The target is the disease resistance protein RGA3 from Dendrobium, possibly just one domain of it. The site spans strands, helices and loops toward the N-terminal end of this sequence, and the binder is an 86-residue minibinder. None of these designs was made or assayed, so every structure and outcome is a prediction.

Target: MQTTNNCHLMLSDLQISDPSVLLMEPLRSIGSLKKLTINYNDGVVSFLNEAEQWFLRVSSSLSELNIWYLASSESLPSSLESLSSLQKLSIYDVPMLRELPNLPPSLRSLTIIDCHPELKERYRKDGGSDWHKIAHIPHIIISPRR

Starting binder: MEVSVEEVDGLTFVVLRDGDKRPATVALAPGETLDDRFDLERLSERFLEPYEDEDDDDEDATWFRILEALSELTGKPPPAPPRRRR

In silico complex, binder last:
Amino acid sequence: MQTTNNCHLMLSDLQISDPSVLLMEPLRSIGSLKKLTINYNDGVVSFLNEAEQWFLRVSSSLSELNIWYLASSESLPSSLESLSSLQKLSIYDVPMLRELPNLPPSLRSLTIIDCHPELKERYRKDGGSDWHKIAHIPHIIISPRR
Amino acid sequence: MEVSVEEVDGLTFVVLRDGDKRPATVALAPGETLDDRFDLERLSERFLEPYEDEDDDDEDATWFRILEALSELTGKPPPAPPRRRR
Repeated sequence: MQTTNNCHLMLSDLQISDPSVLLMEPLRSIGSLKKLTINYNDGVVSFLNEAEQWFLRVSSSLSELNIWYLASSESLPSSLESLSSLQKLSIYDVPMLRELPNLPPSLRSLTIIDCHPELKERYRKDGGSDWHKIAHIPHIIISPRR
Repeated sequence: MEVSVEEVDGLTFVVLRDGDKRPATVALAPGETLDDRFDLERLSERFLEPYEDEDDDDEDATWFRILEALSELTGKPPPAPPRRRR
């Protein structure tokens, strides 16, 4: 069996719909990835511990994370704070998401579009109870559904 | 532009390469293939991120080019003219 170190799949930008693929070769052994998009999956409710370990393995290289069109997801991966290179986080159309995990200090851009309106209320600058958790981020856009 | 398919250790990857742009790669769900039930229009939309700075008309033309390449790769007939994506 060939090791993944000899794989010709040179990934820098990857899109997936099913997070379980991150636990399968060759992605399980990937050493670096710059951009990941998880999208178009109505069946994801939360992220399993195995996927959290994958995020830790790419934490020094992953600079952009997009979580789009996850109709049933109630959470984001809890290890986002450990993504020490993450510059951009965008969340589009994740209507069941009501709060964010702790975000990494490296984050420069946070975009939340068409998600639950509680996120806007919770994180707004003028009185949001959790504003202090994202106040370090220079570029914030939160535009709730409706 | 070129669209290719690679299978590695049971996972299927669809790769789009277009000149100097970084390759865009979609990993299909385990056991998923580009068959008659796979939505090529939706897949074409997944490759548009490198082109997001284009205006809507140019982006629609790019969407169609990608969709045409996917159709040719899979042997399916060319699709109808482009529609505005969501």

The binder's third strand starts out paired with the target backbone at Q15. Its first two strands cover a nonpolar patch around target V21, M24, P26 and L27, and its first helix faces target K35, N39 and Y40. All substitutions are in the binder.

Round 1 makes R37K, F47L, E49D and E52L. E49 forms a salt bridge with target K35 and rests on target W68, F47 grazes target Q15, and the others have no steady contact. The set is predicted to strengthen binding and is carried forward. D49 keeps the salt bridge but sits near the like charge of target D13, so the contacts don't explain the gain.

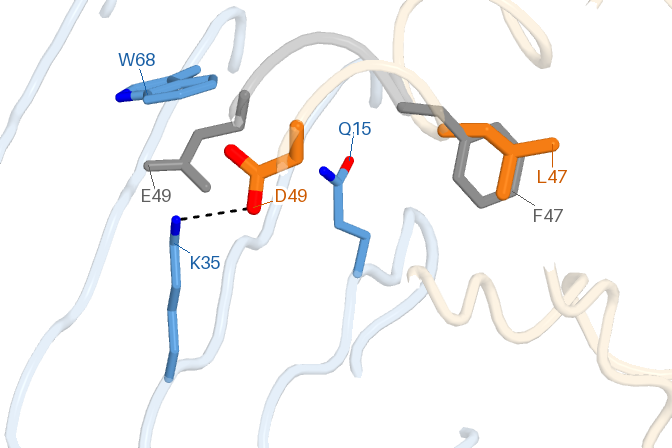
E49D and F47L beside target Q15, K35 and W68, with old side chains gray, new ones orange and target residues blue. The close-ups each come from a single predicted structure, whose polar contacts are dashed; the text goes by what most predictions agree on, which may be fewer bonds.

Round 2 combines L11N, F13I, R22N and R46H. Binder L11 and F13 cover the nonpolar patch, R22 pairs with target D13, and R46 hydrogen-bonds to target Q15, I16 and N39. The calculation strongly disfavors this variant. No reliable pose emerges, perhaps because nonpolar and polar anchors are disturbed together.

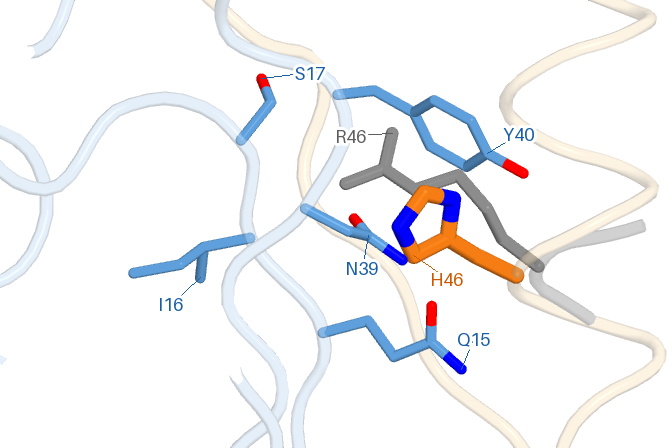
R46H laid onto the earlier pose, near target Q15, I16, N39 and Y40.

Round 3 tries T25F and L67A. T25 lies against target L11 and bonds backbone to backbone with target Q15, while L67 makes no lasting contact. Predicted binding is about the same, and neither is kept. F25 retains both interactions and adds a backbone bond to target D13. Strand pairing uses the main chain, which may explain the tolerance.

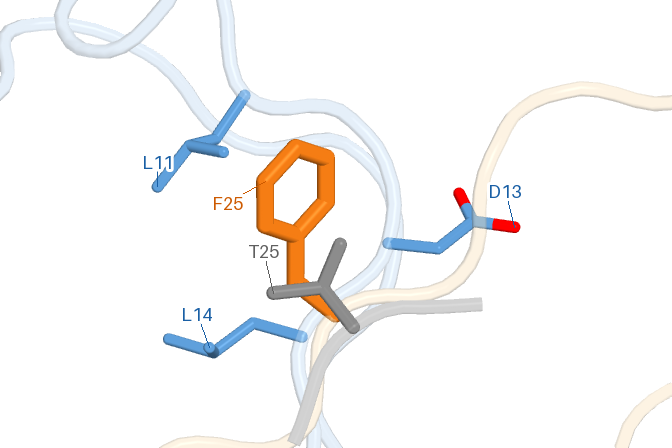
T25F with target L11, D13 and L14.

Round 4 brings E7Y, V8N, F13Y and R86F. V8 and F13 both touch target L9 and P26, F13 also reaches target L27, and the other two make little or no contact. This is expected to be a much weaker binder, with no dependable pose. Placing an amide and a hydroxyl against nonpolar surface is a plausible cause.

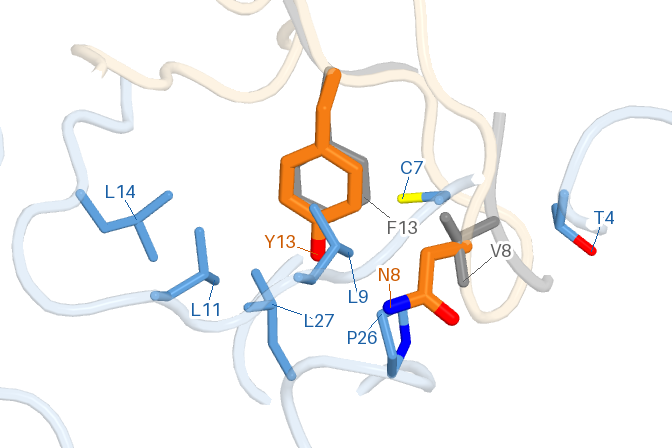
V8N and F13Y laid onto the earlier pose, near target L9, P26 and L27.

Round 5 pairs V26H with R46A. V26 only brushes target Q15, whereas R46 has its hydrogen bonds and leans on target Y40. The pair is expected to hurt. H26 gains hydrogen bonds to target Q15, but A46 merely touches that residue, and the new bonds probably fail to repay the loss of arginine's reach.

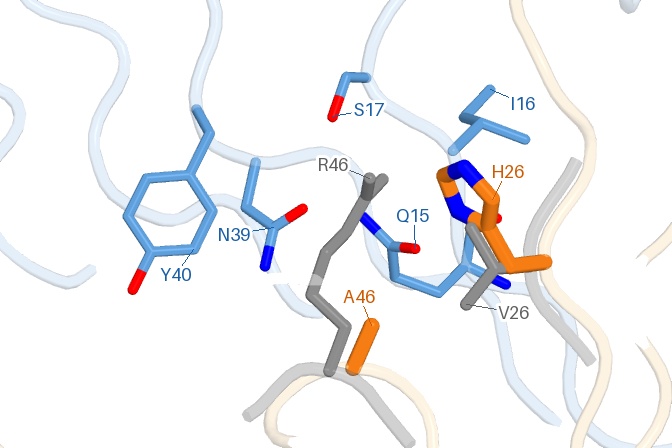
R46A and V26H near target Q15, N39 and Y40.

Round 6 makes L11Y and F13W, replacing residues that together cover target L9, V21, M24, P26 and L27. Binding is predicted to weaken sharply, and the model finds no convincing pose. The patch may lack room for larger rings, though either substitution could be responsible.

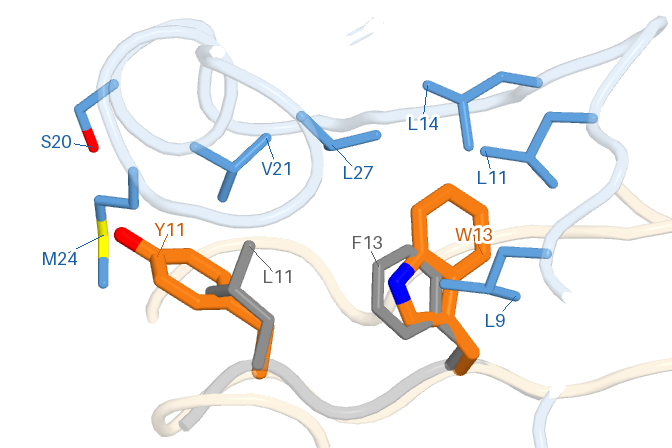
L11Y and F13W laid onto the earlier pose, near target L9, V21, M24 and L27.

Round 7 tests V26I and E45D, where the old residues skim target Q15 and Y40, respectively. The calculation disfavors the pair. I26 fits more closely against target Q15, but D45 has no steady contact and binder R46 loses its bonds to target I16 and N39. That indirect loss may be the cost.

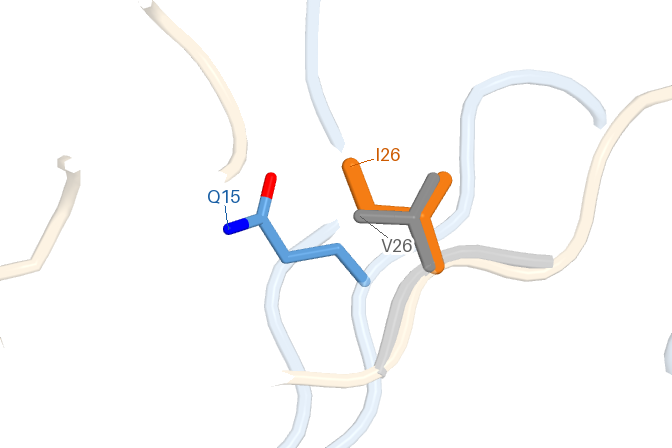
V26I beside target Q15.

Round 8 combines E6R, R22I, L28F and R46Y. E6 and L28 sit at the fringe, near target L9 and V21, while R22 holds the salt bridge to target D13 and R46 its hydrogen bonds. These are expected to hurt badly. I22 still touches target D13 but cannot pair with its charge, and Y46 keeps only the backbone bond to target Q15. Packing seems a poor replacement for these polar interactions.

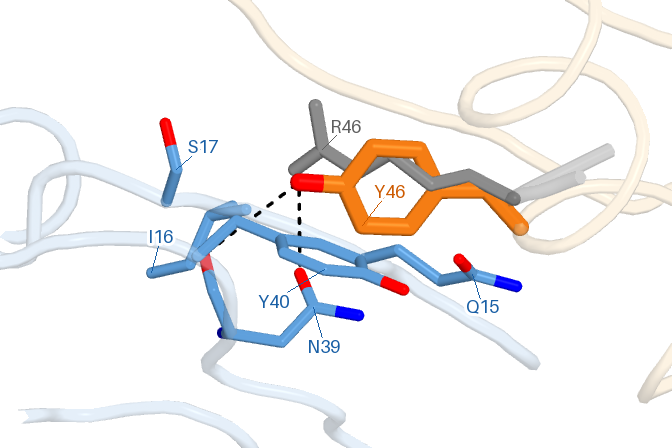
R46Y among target Q15, I16, N39 and Y40.

Round 9 tries L28V and A29V. L28 lightly touches target V21, and A29 rests on target D18. The variant is predicted to bind far more weakly. Neither valine packs well, and binder P30 loses target D18 and V21. Adjacent beta-branched residues may distort this loop.

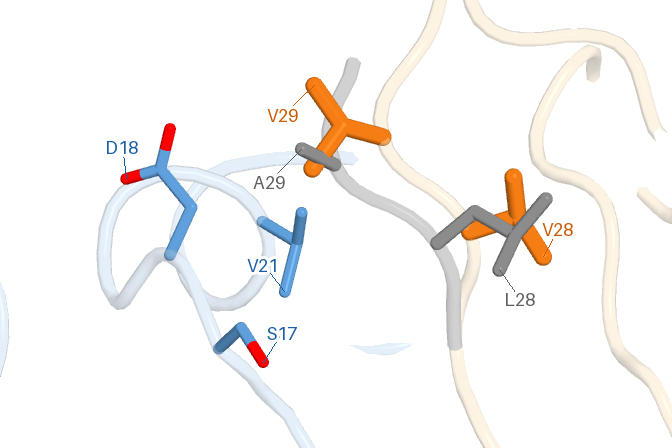
A29V and L28V near target S17, D18 and V21.

Round 10 makes P50V and W63Y, at positions with no steady target contact. The pair is expected to help and joins the best design so far. V50 settles against target D13, L14, Q15 and K35, with a backbone hydrogen bond to that lysine, while Y63 stays off the interface. Removing proline may let the helix sit closer, although P50V is not tested alone.

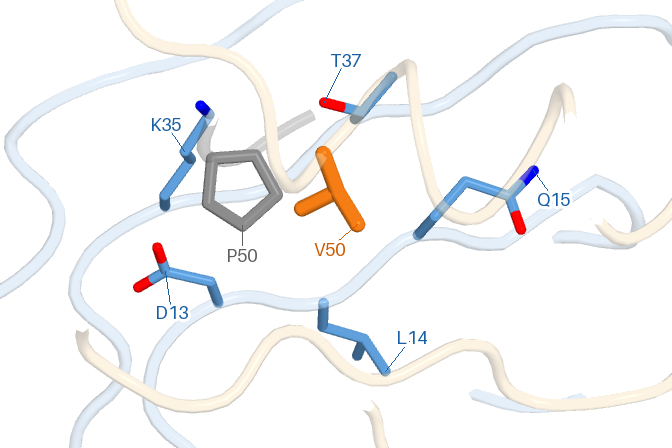
P50V with the old binder laid onto the new pose, near target D13, L14, Q15 and K35.

Round 11 brings A27I, E45I, R46A and V50F. A27 pairs with the backbone of target Q15, R46 now mainly engages that same residue, V50 sits alongside, and E45 has no stable contact. The set is strongly disfavored by the calculation. I27 and F50 reach additional target residues, but binder F13 loses target L27 and binder D49 its bond to target N39. Crowding, the missing arginine or both could be to blame.

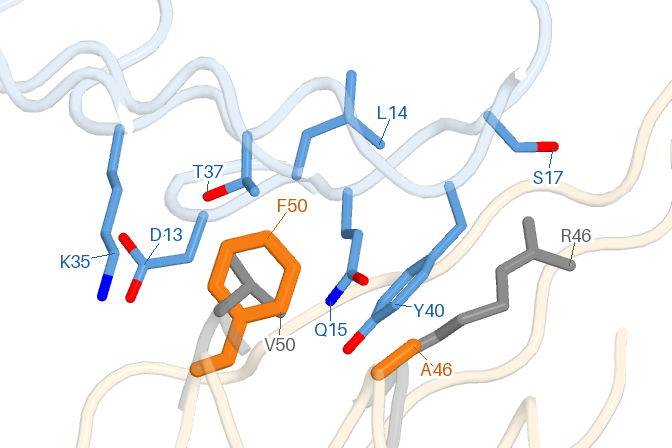
V50F and R46A near target D13, Q15, K35 and T37.

Round 12 pairs L11H with R22E. Binder L11 covers target V21 and M24, and R22 contacts target S12 and K34 besides bridging to target D13. Expect a much weaker binder. H11 retains only target M24, and E22 only target S12. Reversing the charge beside an aspartate is probably costly, as is making the leucine position polar.

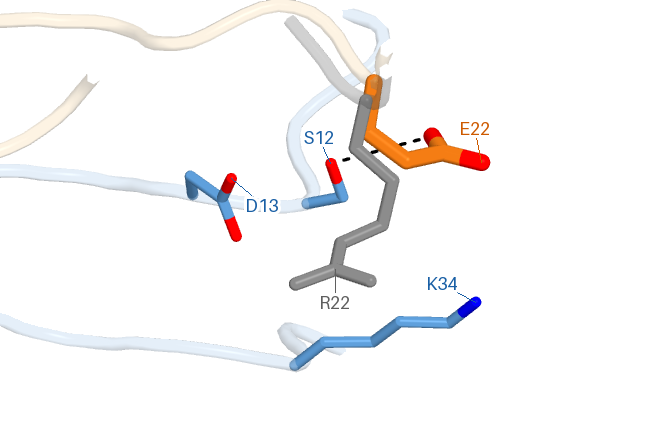
R22E near target S12, D13 and K34.

Round 13 tests V8I and V50A. V8 touches target P26, and V50 lies on target D13, L14, Q15 and K35. Predicted binding hardly changes, and the best design so far stands. I8 keeps its contact, while A50 packs only on target Q15 but preserves the backbone bond to target K35. That bond may matter more than valine's extra surface.

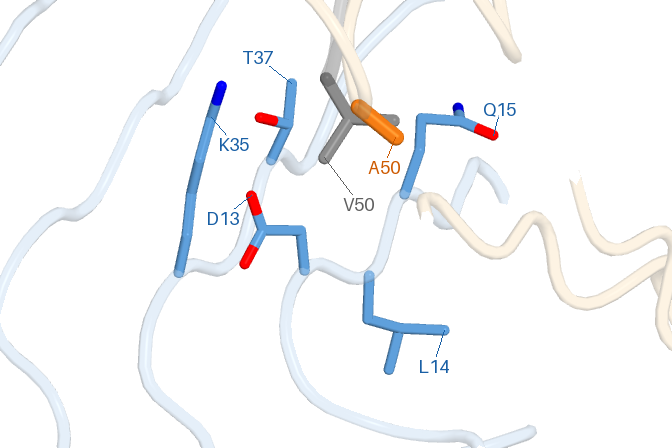
V50A with target D13, L14, Q15 and K35.

Round 14 combines F13L, T25I, R46Y and V50A. F13 spans target L9, P26 and L27, T25 pairs with the target strand, and R46 and V50 both meet target Q15. The set is predicted to weaken binding greatly. The pose shifts, binder L13 reaches only target P26, and the R22 salt bridge and position 50's backbone bond disappear. I25 keeps the pairing and A50 was tolerated before, so F13L and R46Y are likelier causes.

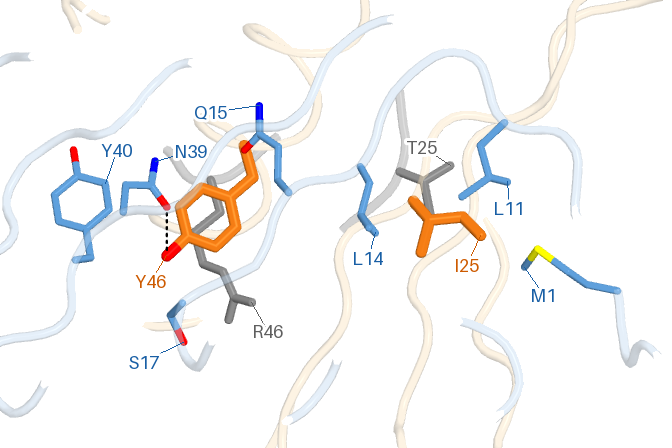
T25I and R46Y near target L11, L14, Q15 and Y40.

Round 15 makes V8I and P23I. V8 rests on target P26, while P23 just grazes target S12 and D13. The calculation heavily disfavors this pair. I8 holds its contact, but binder R22 stops packing on target S12 and D13. Since V8I looked harmless in round 13, the proline may be needed to position the neighboring arginine.

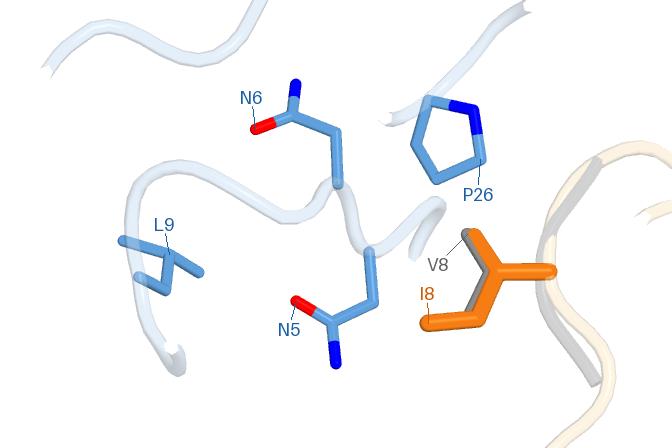
V8I near target L9 and P26.

Round 16 tries L28E and P30K. L28 is at the edge of target V21, and P30 lies on target V21 and M24. The result is expected to be a weaker binder. Neither new residue makes steady contact, and binder A29 leaves target D18. Flexible, charged side chains probably suit this largely nonpolar spot poorly.

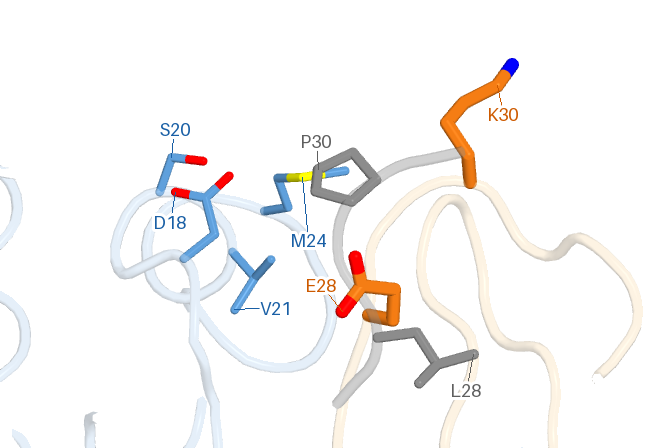
P30K and L28E near target D18, V21 and M24.

Round 17 brings K21R and R42F, neither old residue having a lasting target contact. The calculation favors the pair, and both are carried forward. R21 remains unengaged, while F42 packs on target Y40. This aromatic contact is the likelier source of the gain, though it is not isolated.

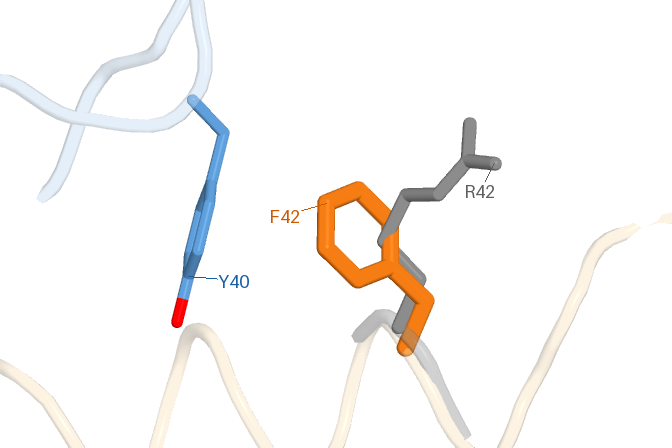
R42F beside target Y40.

Round 18 pairs P30L with F42L. P30 touches target D18, V21 and M24, and F42 sits on target Y40. The pair is expected to hurt severely. Both leucines lack steady contact, the pose moves, and binder R22 loses its salt bridge. Nonpolar character alone seems insufficient, and the rings' shapes may matter.

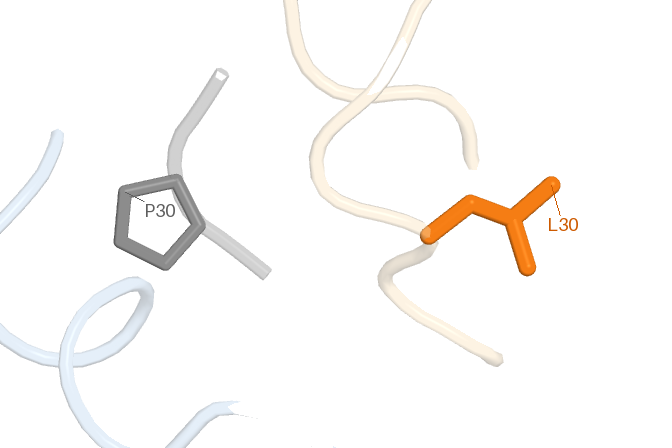
P30L with the old binder laid onto the new pose, with no target residue close enough to draw.

Round 19 makes F42L and V50T. F42 contacts target Y40, and V50 contacts target D13, L14, Q15 and K35. Binding is predicted to weaken. L42 still touches target Y40, and T50 keeps the backbone bond but packs only on target Q15. Alanine did likewise without evident cost, so the lost aromatic ring or threonine's hydroxyl is a better explanation than reduced packing at 50.

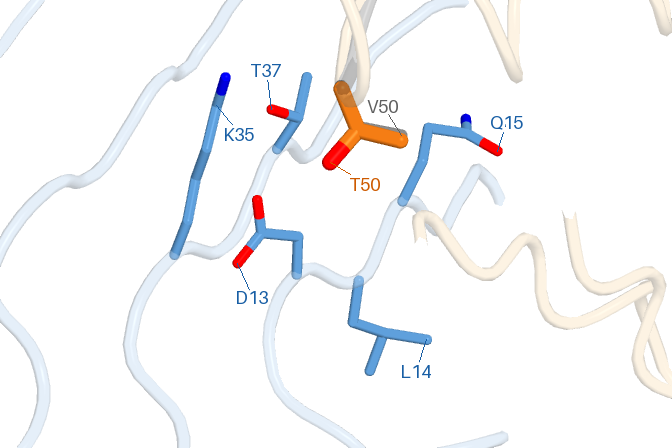
V50T with target D13, L14, Q15 and K35.

The best design overall comes from round 17 and carries K21R, R37K, R42F, F47L, E49D, P50V, E52L and W63Y. It is predicted to bind far more strongly than the start, with a confidently modelled interface.

Final binder: MEVSVEEVDGLTFVVLRDGDRRPATVALAPGETLDDKFDLEFLSERLLDVYLDEDDDDEDATYFRILEALSELTGKPPPAPPRRRR

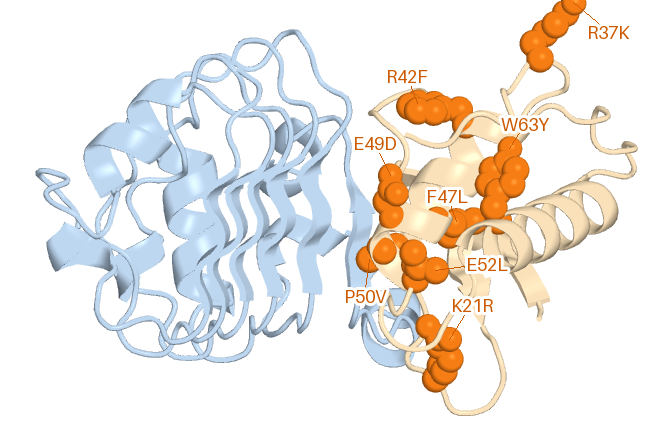
The final complex, with the target pale blue, the binder pale orange and side chains that differ from the start as orange spheres.

The predictions favor a binder that pairs its backbone at positions 25 and 27 with target D13 and Q15 and grips both sides of that strand. On the nonpolar side, they favor binder V8 or I8, L11, F13 and P30 over target L9, V21, M24, P26 and L27. On the other, they favor binder R22 against target D13, R46 at target Q15, an aromatic F42 on target Y40, D49 hydrogen-bonding to target N39 and Y40, and valine or alanine at 50, with its backbone bonded to target K35.

They disfavor polar or oversized residues on the nonpolar patch, replacing R22 or R46, removing binder P23 or P30, and valines together at 28 and 29. Because substitutions always came in groups, these preferences for individual positions remain inferences.